Some binding sites are hard because they are greasy, others because they are charged. This one is both. Mediator of RNA polymerase II transcription subunit 11, from Plasmodiophora brassicae, offers helices lined with leucine, phenylalanine and alanine, with acidic side chains scattered among them. A binder has to fill the oily surface snugly and still give the acids suitable partners.

The binder is a small protein of three helices. No lab work stands behind what follows: the structures are computed, and each effect is called from how well a structure prediction model rates the interface.

The target: MAEGVRQRAQQQAMTIEACLENLFTTASHVLLDSNDPNDQNKLALFNSLTKFETQCDSLTLYLQNHFRKLELEKAKFKGPENDPAGVASFTKYVERQEAAAAVEAILGPDLALARSRRRM

The starting design: MIKRIEEKLKEISAKADSEKSGNGKELAKLLELLIENYKIVIKNPSNTSLIKETRRPIRKVLEKI

Folding the sequences together gives this model.
Amino acid sequence: MAEGVRQRAQQQAMTIEACLENLFTTASHVLLDSNDPNDQNKLALFNSLTKFETQCDSLTLYLQNHFRKLELEKAKFKGPENDPAGVASFTKYVERQEAAAAVEAILGPDLALARSRRRM
Amino acid sequence: MIKRIEEKLKEISAKADSEKSGNGKELAKLLELLIENYKIVIKNPSNTSLIKETRRPIRKVLEKI
């Protein structure tokens, strides 16, 4: 689960970058618009901008929902001494919290480190 | 990859300068703001209000195109 969250967030960041490159392509078409009947190049630019914004919001929503899910799981846990069957749940919660912190370190306040890795 | 995108911005800005059209200037400004927004998104992916704040100038420039 933790590795899946990191991989999913990194894949979404790559998708956002691809959308940005497509935005530059559609913008260059508008610049060269000596013949643009029915504003087709402008429509393509608008659509590519909408897609870029949608992908950014998707990443944000995914991470916020994931962290909210973890907070709800933490709130259900009553402690290992009063719920021996809950020990496995608490261990999974701790593992998920550590993985979420790792995702935030890669993508959140310390994204300069992820950028410098040149994975993209 | 961000370096490739910044190189594309330089190409588009040069073409906009050679055309001397107002559309070219606005397109270059739009692309500069989009790179800045992308950097904010990658640096602060869960900070909705910060991301929305950087989009406001983008939408204003888009209205002029």

In the starting model, helices 1 and 2 of the binder cover the target's F24, A27 and L31, using I5, L9, I12, L27 and L31. Y38 reaches the target's I16, E17, L20 and F52. On helix 3, R55 and R59 form salt bridges with the target's D57 and E53, while L62 packs against F46.

## Design 1: M1→S

M1→S, at the binder's first residue, is computed to be favorable, and it becomes the running best. M1 rests its long side chain against the target's E17. S1 instead makes a hydrogen bond to E17 through its backbone. A greasy side chain gains little from an acid, which may be why a small polar residue does better here.

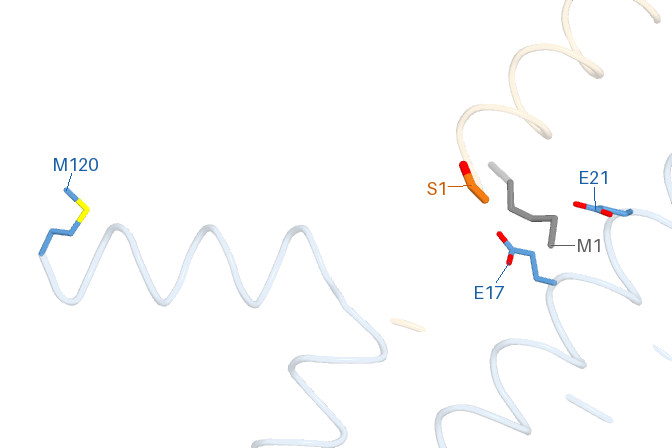
Close-up of M1→S, with the old side chain gray, the new one orange and the target's E17, E21 and M120 blue. In every panel, a dashed line is a polar contact in that particular model; only those that persist from model to model count as bonds in the text.

## Design 2: I42→L/K43→E/S46→L

This trio, around the end of helix 2 and the loop after it, ranks worse than the running best, which stays in place. L42 still touches the target's L107, as I42 does. E43 makes only slight contact with L111 and A114. L46 gains packing on L63, Q64 and F67 but gives up S46's backbone hydrogen bond to Q64, and T48 loses its own bond to Q64. Lost polar contacts may outweigh the added grease, though the mutations can't be separated.

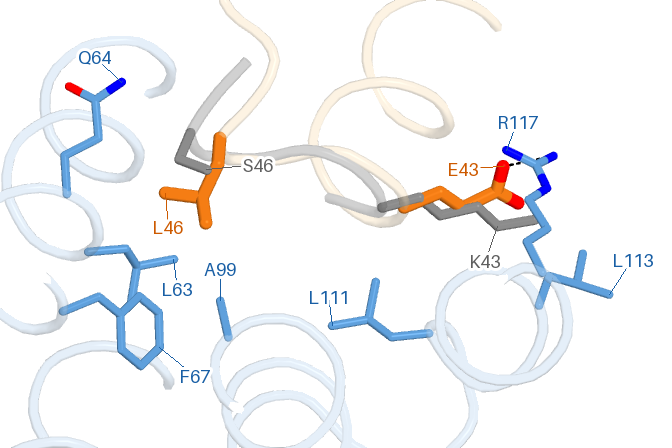
Close-up of S46→L and K43→E, with the target's L63, Q64, F67, A99, L111, L113 and R117.

## Design 3: I42→L/R59→H

The predicted effect of this pair is negative, so neither mutation is kept. L42 again holds on to the target's L107. On helix 3, R59 has a salt bridge with the target's E53, and H59 has a hydrogen bond to it instead. Histidine carries less positive charge than arginine, which probably makes it a weaker partner for an acid. Elsewhere K8 gains a salt bridge with E21, evidently not enough to compensate.

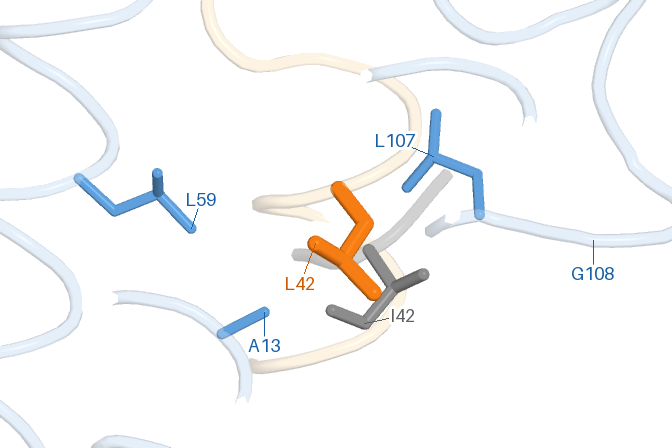
Close-up of I42→L, with the target's A13, L59, L107 and G108.

## Design 4: K15→E/I42→L/L50→K

These three mutations, one on each helix, score far below the running best, which is unchanged. K15 lies along the target's L31 and L32, I42 touches L107, and L50 has no lasting contact with the target. The model can't settle on a placement for the new binder, so its contacts can't be read. With three changes at once, the cause stays open.

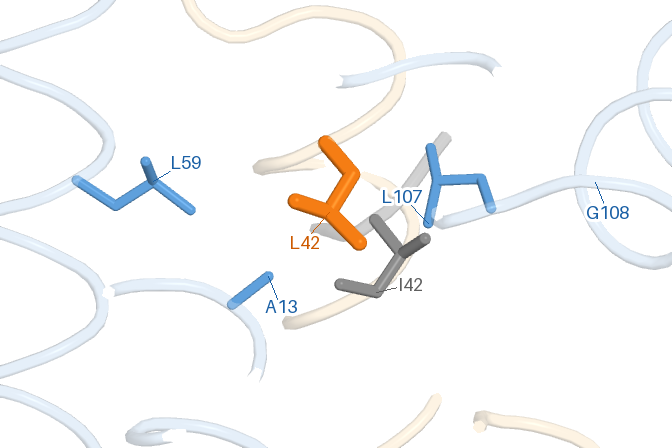
Close-up of I42→L, with the target's A13, L59, L107 and G108.

## Design 5: L31→T/N37→Q/R59→E

This design ranks much worse, and the running best stands. L31, on helix 2, packs on the target's F24 and A27, N37 only grazes F52, and R59 pairs with E53. No trustworthy pose comes back for the variant. One plausible reason is charge: E59 would put an acid where the target already has one. T31 also offers less grease, and the trio doesn't say which matters more.

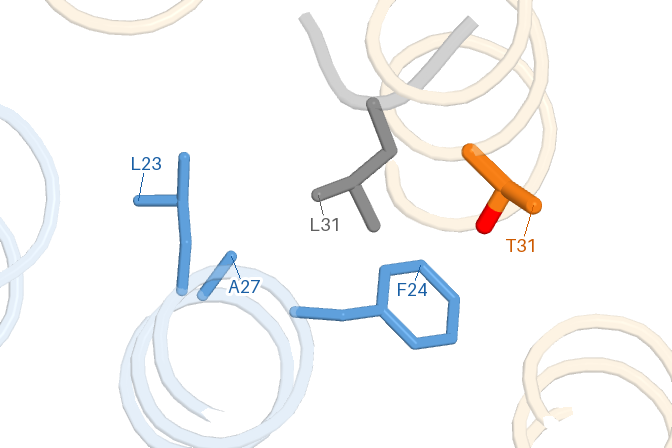
Close-up of L31→T, with the target's L23, F24 and A27.

## Design 6: R4→K/I35→M

Together these are computed to be unfavorable, and the running best carries on. On helix 1, R4 and K4 alike make only light contact with the target's E21. On helix 2, I35 sits firmly against F24, while M35 just brushes it. The weaker grip on F24 may explain the drop, though R4→K can't be ruled out.

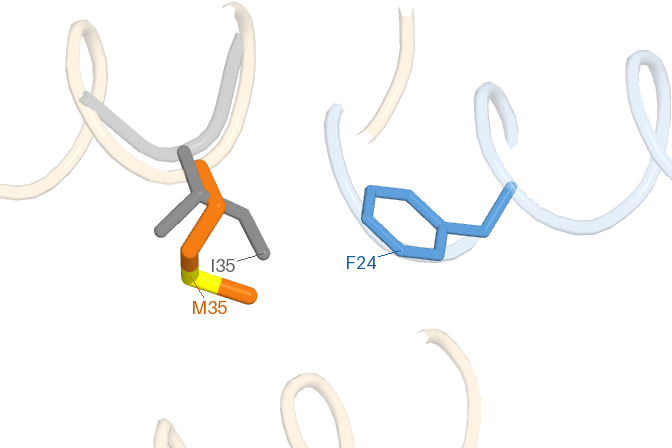
Close-up of I35→M, with the target's F24.

## Design 7: I5→L/K8→R/E19→K

This helix 1 trio scores above the running best and replaces it. L5 keeps I5's contacts with the target's L20, E21 and F24. K8 only packs on F24. R8 does that too, and adds a salt bridge with E21 and hydrogen bonds to E21's backbone and to T25. E19 has no steady contact, whereas K19's side chain bonds to the backbone of L31. The added polar contacts likely help, but credit belongs to the trio.

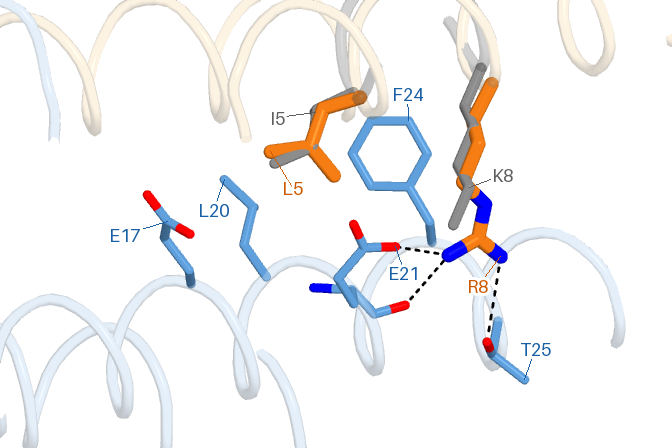
Close-up of I5→L and K8→R, with the target's E17, L20, E21, F24 and T25.

## Design 8: L9→M/I51→D/L62→F

The predicted effect is strongly negative, and nothing is carried forward. M9 has a looser hold on the target's F24 than L9 does. On helix 3, D51 replaces a residue that lightly touches T60 and brings a negative charge near the target's D57. F62 keeps L62's contacts with F46 and L49 and adds K42 and L45. Repulsion between acids is a likely contributor, in a design where extra packing doesn't rescue the result.

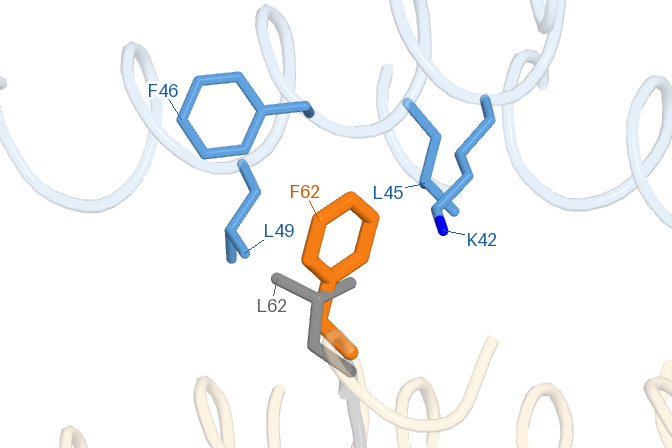
Close-up of L62→F, with the target's K42, L45, F46 and L49.

## Design 9: I65→M

I65→M, a lone mutation at the binder's last residue, ranks worse than the running best, which remains. The backbone hydrogen bond to the target's K42 survives, but nearby L62 loses its packing on L49. Methionine's floppier side chain may fit less well, though the contacts give only a thin explanation.

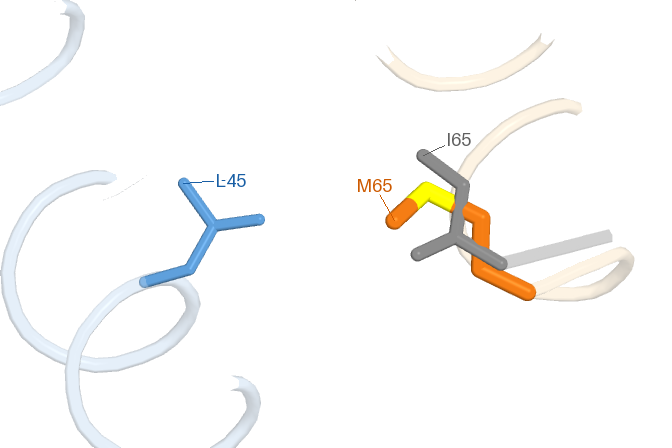
Close-up of I65→M, with the target's L45.

## Design 10: L5→F

L5→F, on helix 1, scores about level with the running best, so L5 stays. F5 packs on the same target residues, L20, E21 and F24. Around it, R8 loses its hydrogen bonds to T25 and to E21's backbone, and L9 loses its packing on F24. The greasy patch seems to accept an aromatic ring here, without a net gain.

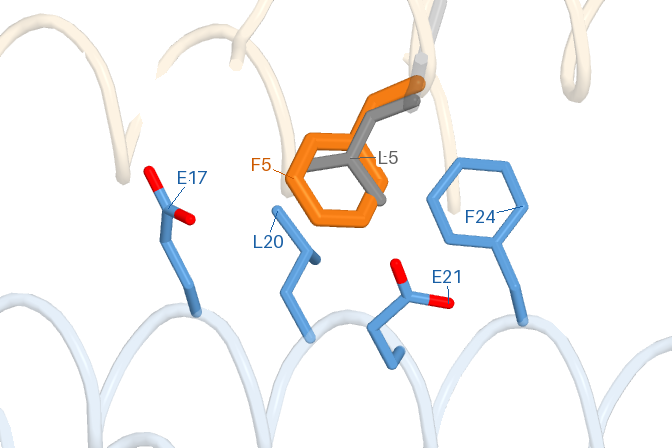
Close-up of L5→F, with the target's E17, L20, E21 and F24.

## Design 11: I2→N/I65→G

This pair, at the two ends of the binder, is computed to be highly unfavorable, and the running best holds. I2 has no lasting contact with the target, while I65 bonds to K42 through its backbone. The variant has no reliable pose, so the contacts can't explain the fall. Both mutations remove greasy side chains, which may cost the binder some of its own stability.

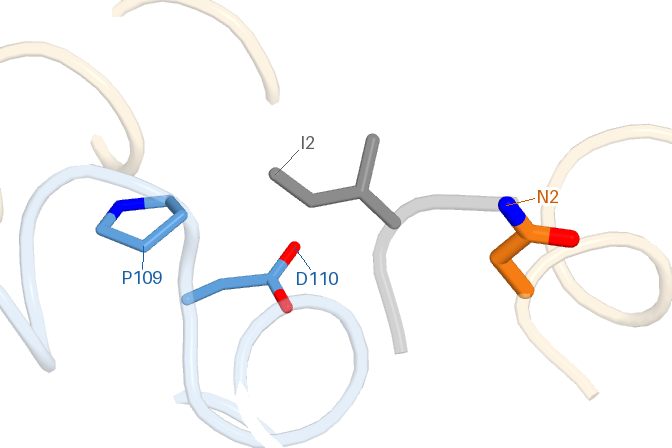
Close-up of I2→N, laid onto the earlier design's pose, with the target's P109 and D110.

## Design 12: K43→P

K43→P, alone near the end of helix 2, ranks far worse and is dropped. K43 makes slight contact with the target's E104, and P43 makes slight contact with L111. So small a change at the interface doesn't account for the result. The likelier cause is inside the binder, since proline fits poorly within a helix.

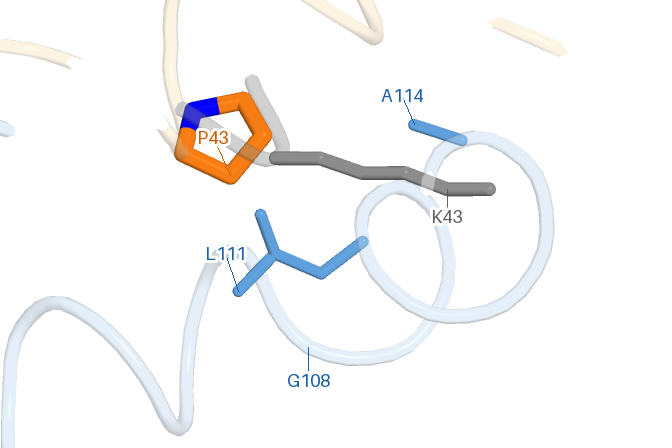
Close-up of K43→P, with the target's G108, L111 and A114.

## Design 13: L27→F

L27→F, a single change on helix 2, has a strongly negative predicted effect, and L27 stays. F27 touches the same target residues, A27, V30 and L31. Its neighbors suffer, though: L9 and I12 lose their packing on F24, and the binder's L31 loses A27. The larger ring probably crowds a close-fitting spot.

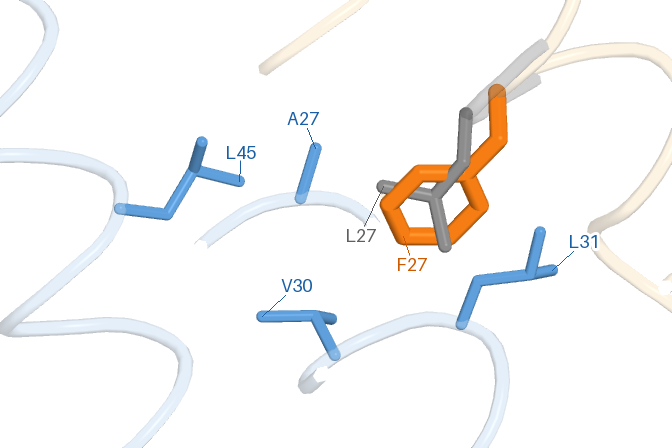
Close-up of L27→F, with the target's A27, V30, L31 and L45.

## Design 14: L30→Y/R55→N

This pair falls far below the running best, which is kept. L30, on helix 2, packs on the target's L45, and Y30 finds no steady partner. On helix 3, N55 still bonds to E53 but has no charge with which to keep R55's salt bridge to D57. The whole pose also shifts. Losing that charge pairing plausibly hurts, but L30→Y may share the blame.

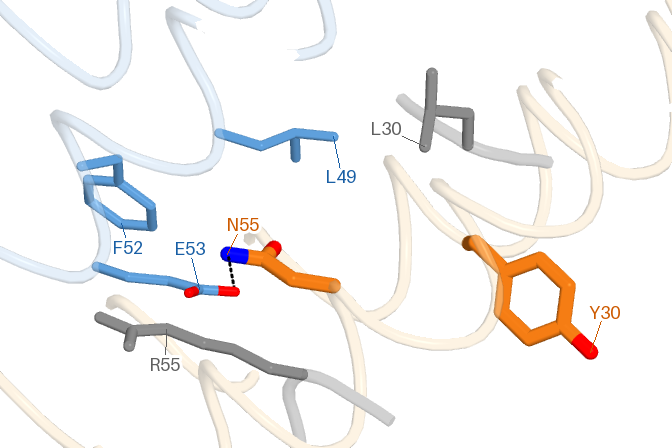
Close-up of R55→N and L30→Y, the old binder laid onto the new pose, with the target's L49, F52 and E53.

## Design 15: K15→F/L31→T/P45→H

These three are computed to be far less favorable than the running best, which doesn't change. K15 only skims the target's L31 and L32. The binder's L31 packs on F24 and A27. P45, in the loop after helix 2, packs on L59, L63, E104 and L107 and has a backbone hydrogen bond to T60. No dependable pose emerges for the variant. Threonine's smaller, more polar side chain suits a greasy patch poorly, but that is only one candidate.

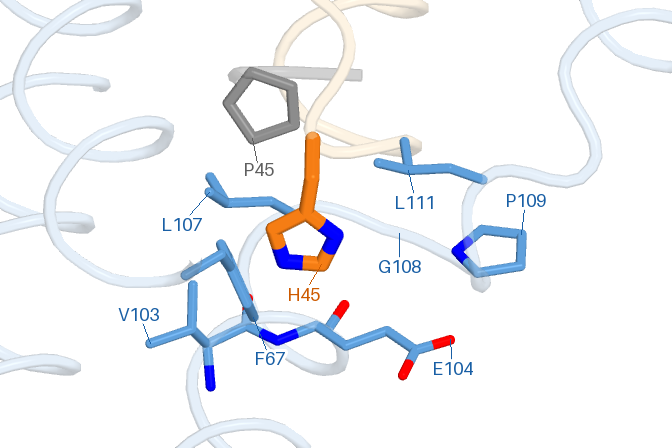
Close-up of P45→H, with the target's F67, V103, E104, L107, G108, P109 and L111.

## Design 16: A16→L/K19→L/L62→V

This trio ranks much worse, leaving the running best as it was. On helix 1, A16 packs on the target's L31, but L16 has no lasting contact. L19 lacks the hydrogen bond that K19 makes to L31's backbone. On helix 3, V62 keeps F46 and L49 and adds L45. The pose shifts as well, perhaps because leucine is too big for alanine's place.

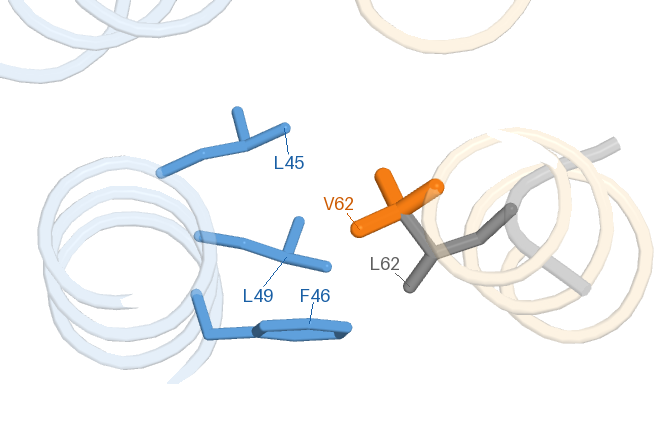
Close-up of L62→V, with the target's L45, F46 and L49.

## Design 17: L9→M/T48→I

The pair scores far below the running best, and neither mutation is retained. M9 again touches the target's F24 only lightly. At the start of helix 3, T48 has a hydrogen bond to Q64, while I48 packs on T60 instead. A greasy side chain can't satisfy polar Q64, which may be part of the loss.

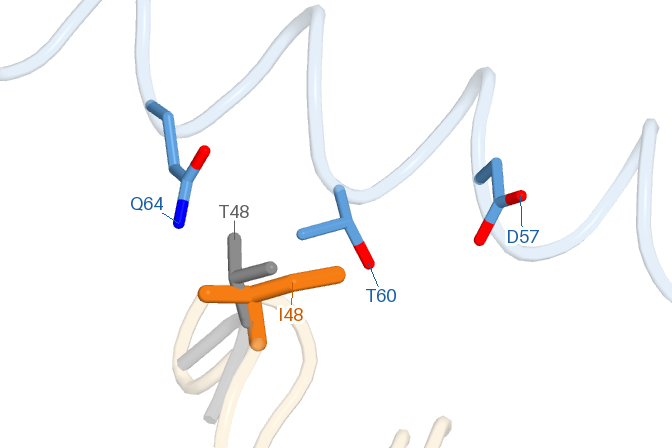
Close-up of T48→I, with the target's D57, T60 and Q64.

## Design 18: L34→S/S46→N

This pair ranks better than the running best and takes its place. On helix 2, L34 packs on the target's L23 and F52, whereas S34 has only faint contacts there. In the loop, N46 keeps the packing on F67 but loses S46's hydrogen bonds to Q64 and E104. The binder's L30 and L31 now pack on L23. These contacts don't clearly explain the gain, and the two mutations weren't separated.

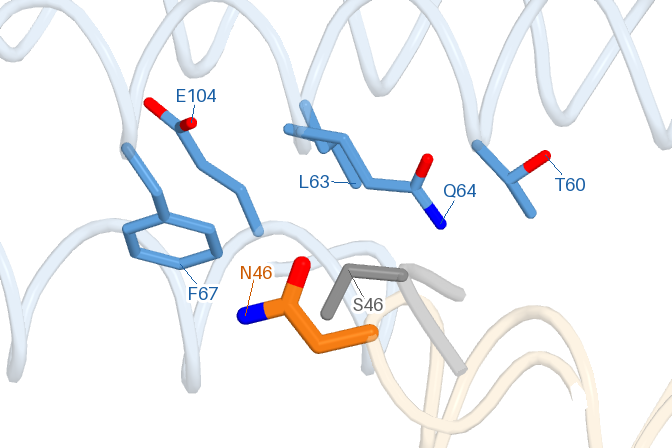
Close-up of S46→N, with the target's T60, L63, Q64, F67 and E104.

## The overall best

The last design is the overall best, and its predicted interface ranks far better than the starting one. It carries M1→S, I5→L, K8→R, E19→K, L34→S and S46→N.

The final sequence: SIKRLEERLKEISAKADSKKSGNGKELAKLLELSIENYKIVIKNPNNTSLIKETRRPIRKVLEKI

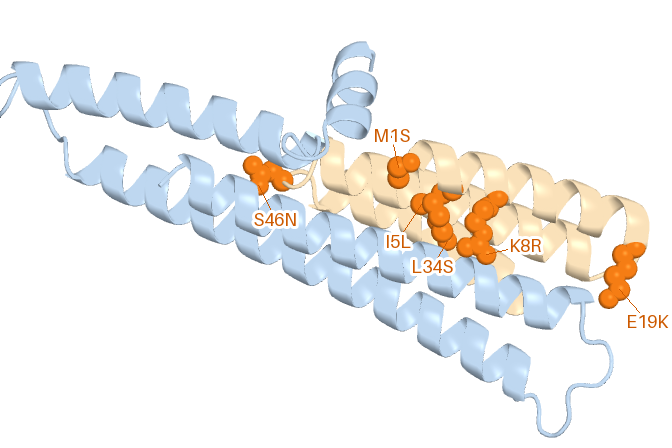
The whole final complex, target pale blue and binder pale orange, with the side chains that differ from the start as orange spheres.

## What this target wants from a binder

The predictions favor a greasy core on helices 1 and 2 that fits closely around the target's F24, A27 and L31. Binder positions 5, 9, 12, 27, 31 and 35 carry it. Leucine serves well at 5, where phenylalanine does about equally well. Position 27 wants leucine rather than the bulkier phenylalanine, a result from a single mutation. Methionine at 9 or 35 and threonine at 31 appear only in losing combinations, so the case for leucine, isoleucine and leucine there is suggestive.

Around that core, the target's acids call for positive charge: arginine at 8 for E21, at 55 for D57 and at 59 for E53. Every replacement tried at 55 or 59 loses, though always with company. Added acids near D57 or E53 look risky. Small polar serine suits position 1, beside E17, and threonine at 48 offers Q64 a hydrogen bond.

Two cautions concern shape. Proline at 43 is best avoided, and isoleucine at 65 is predicted to beat methionine. At 34 and 46, serine and asparagine come out ahead as a pair, for reasons the contacts leave unclear. Whether any of these designs really binds is still unknown.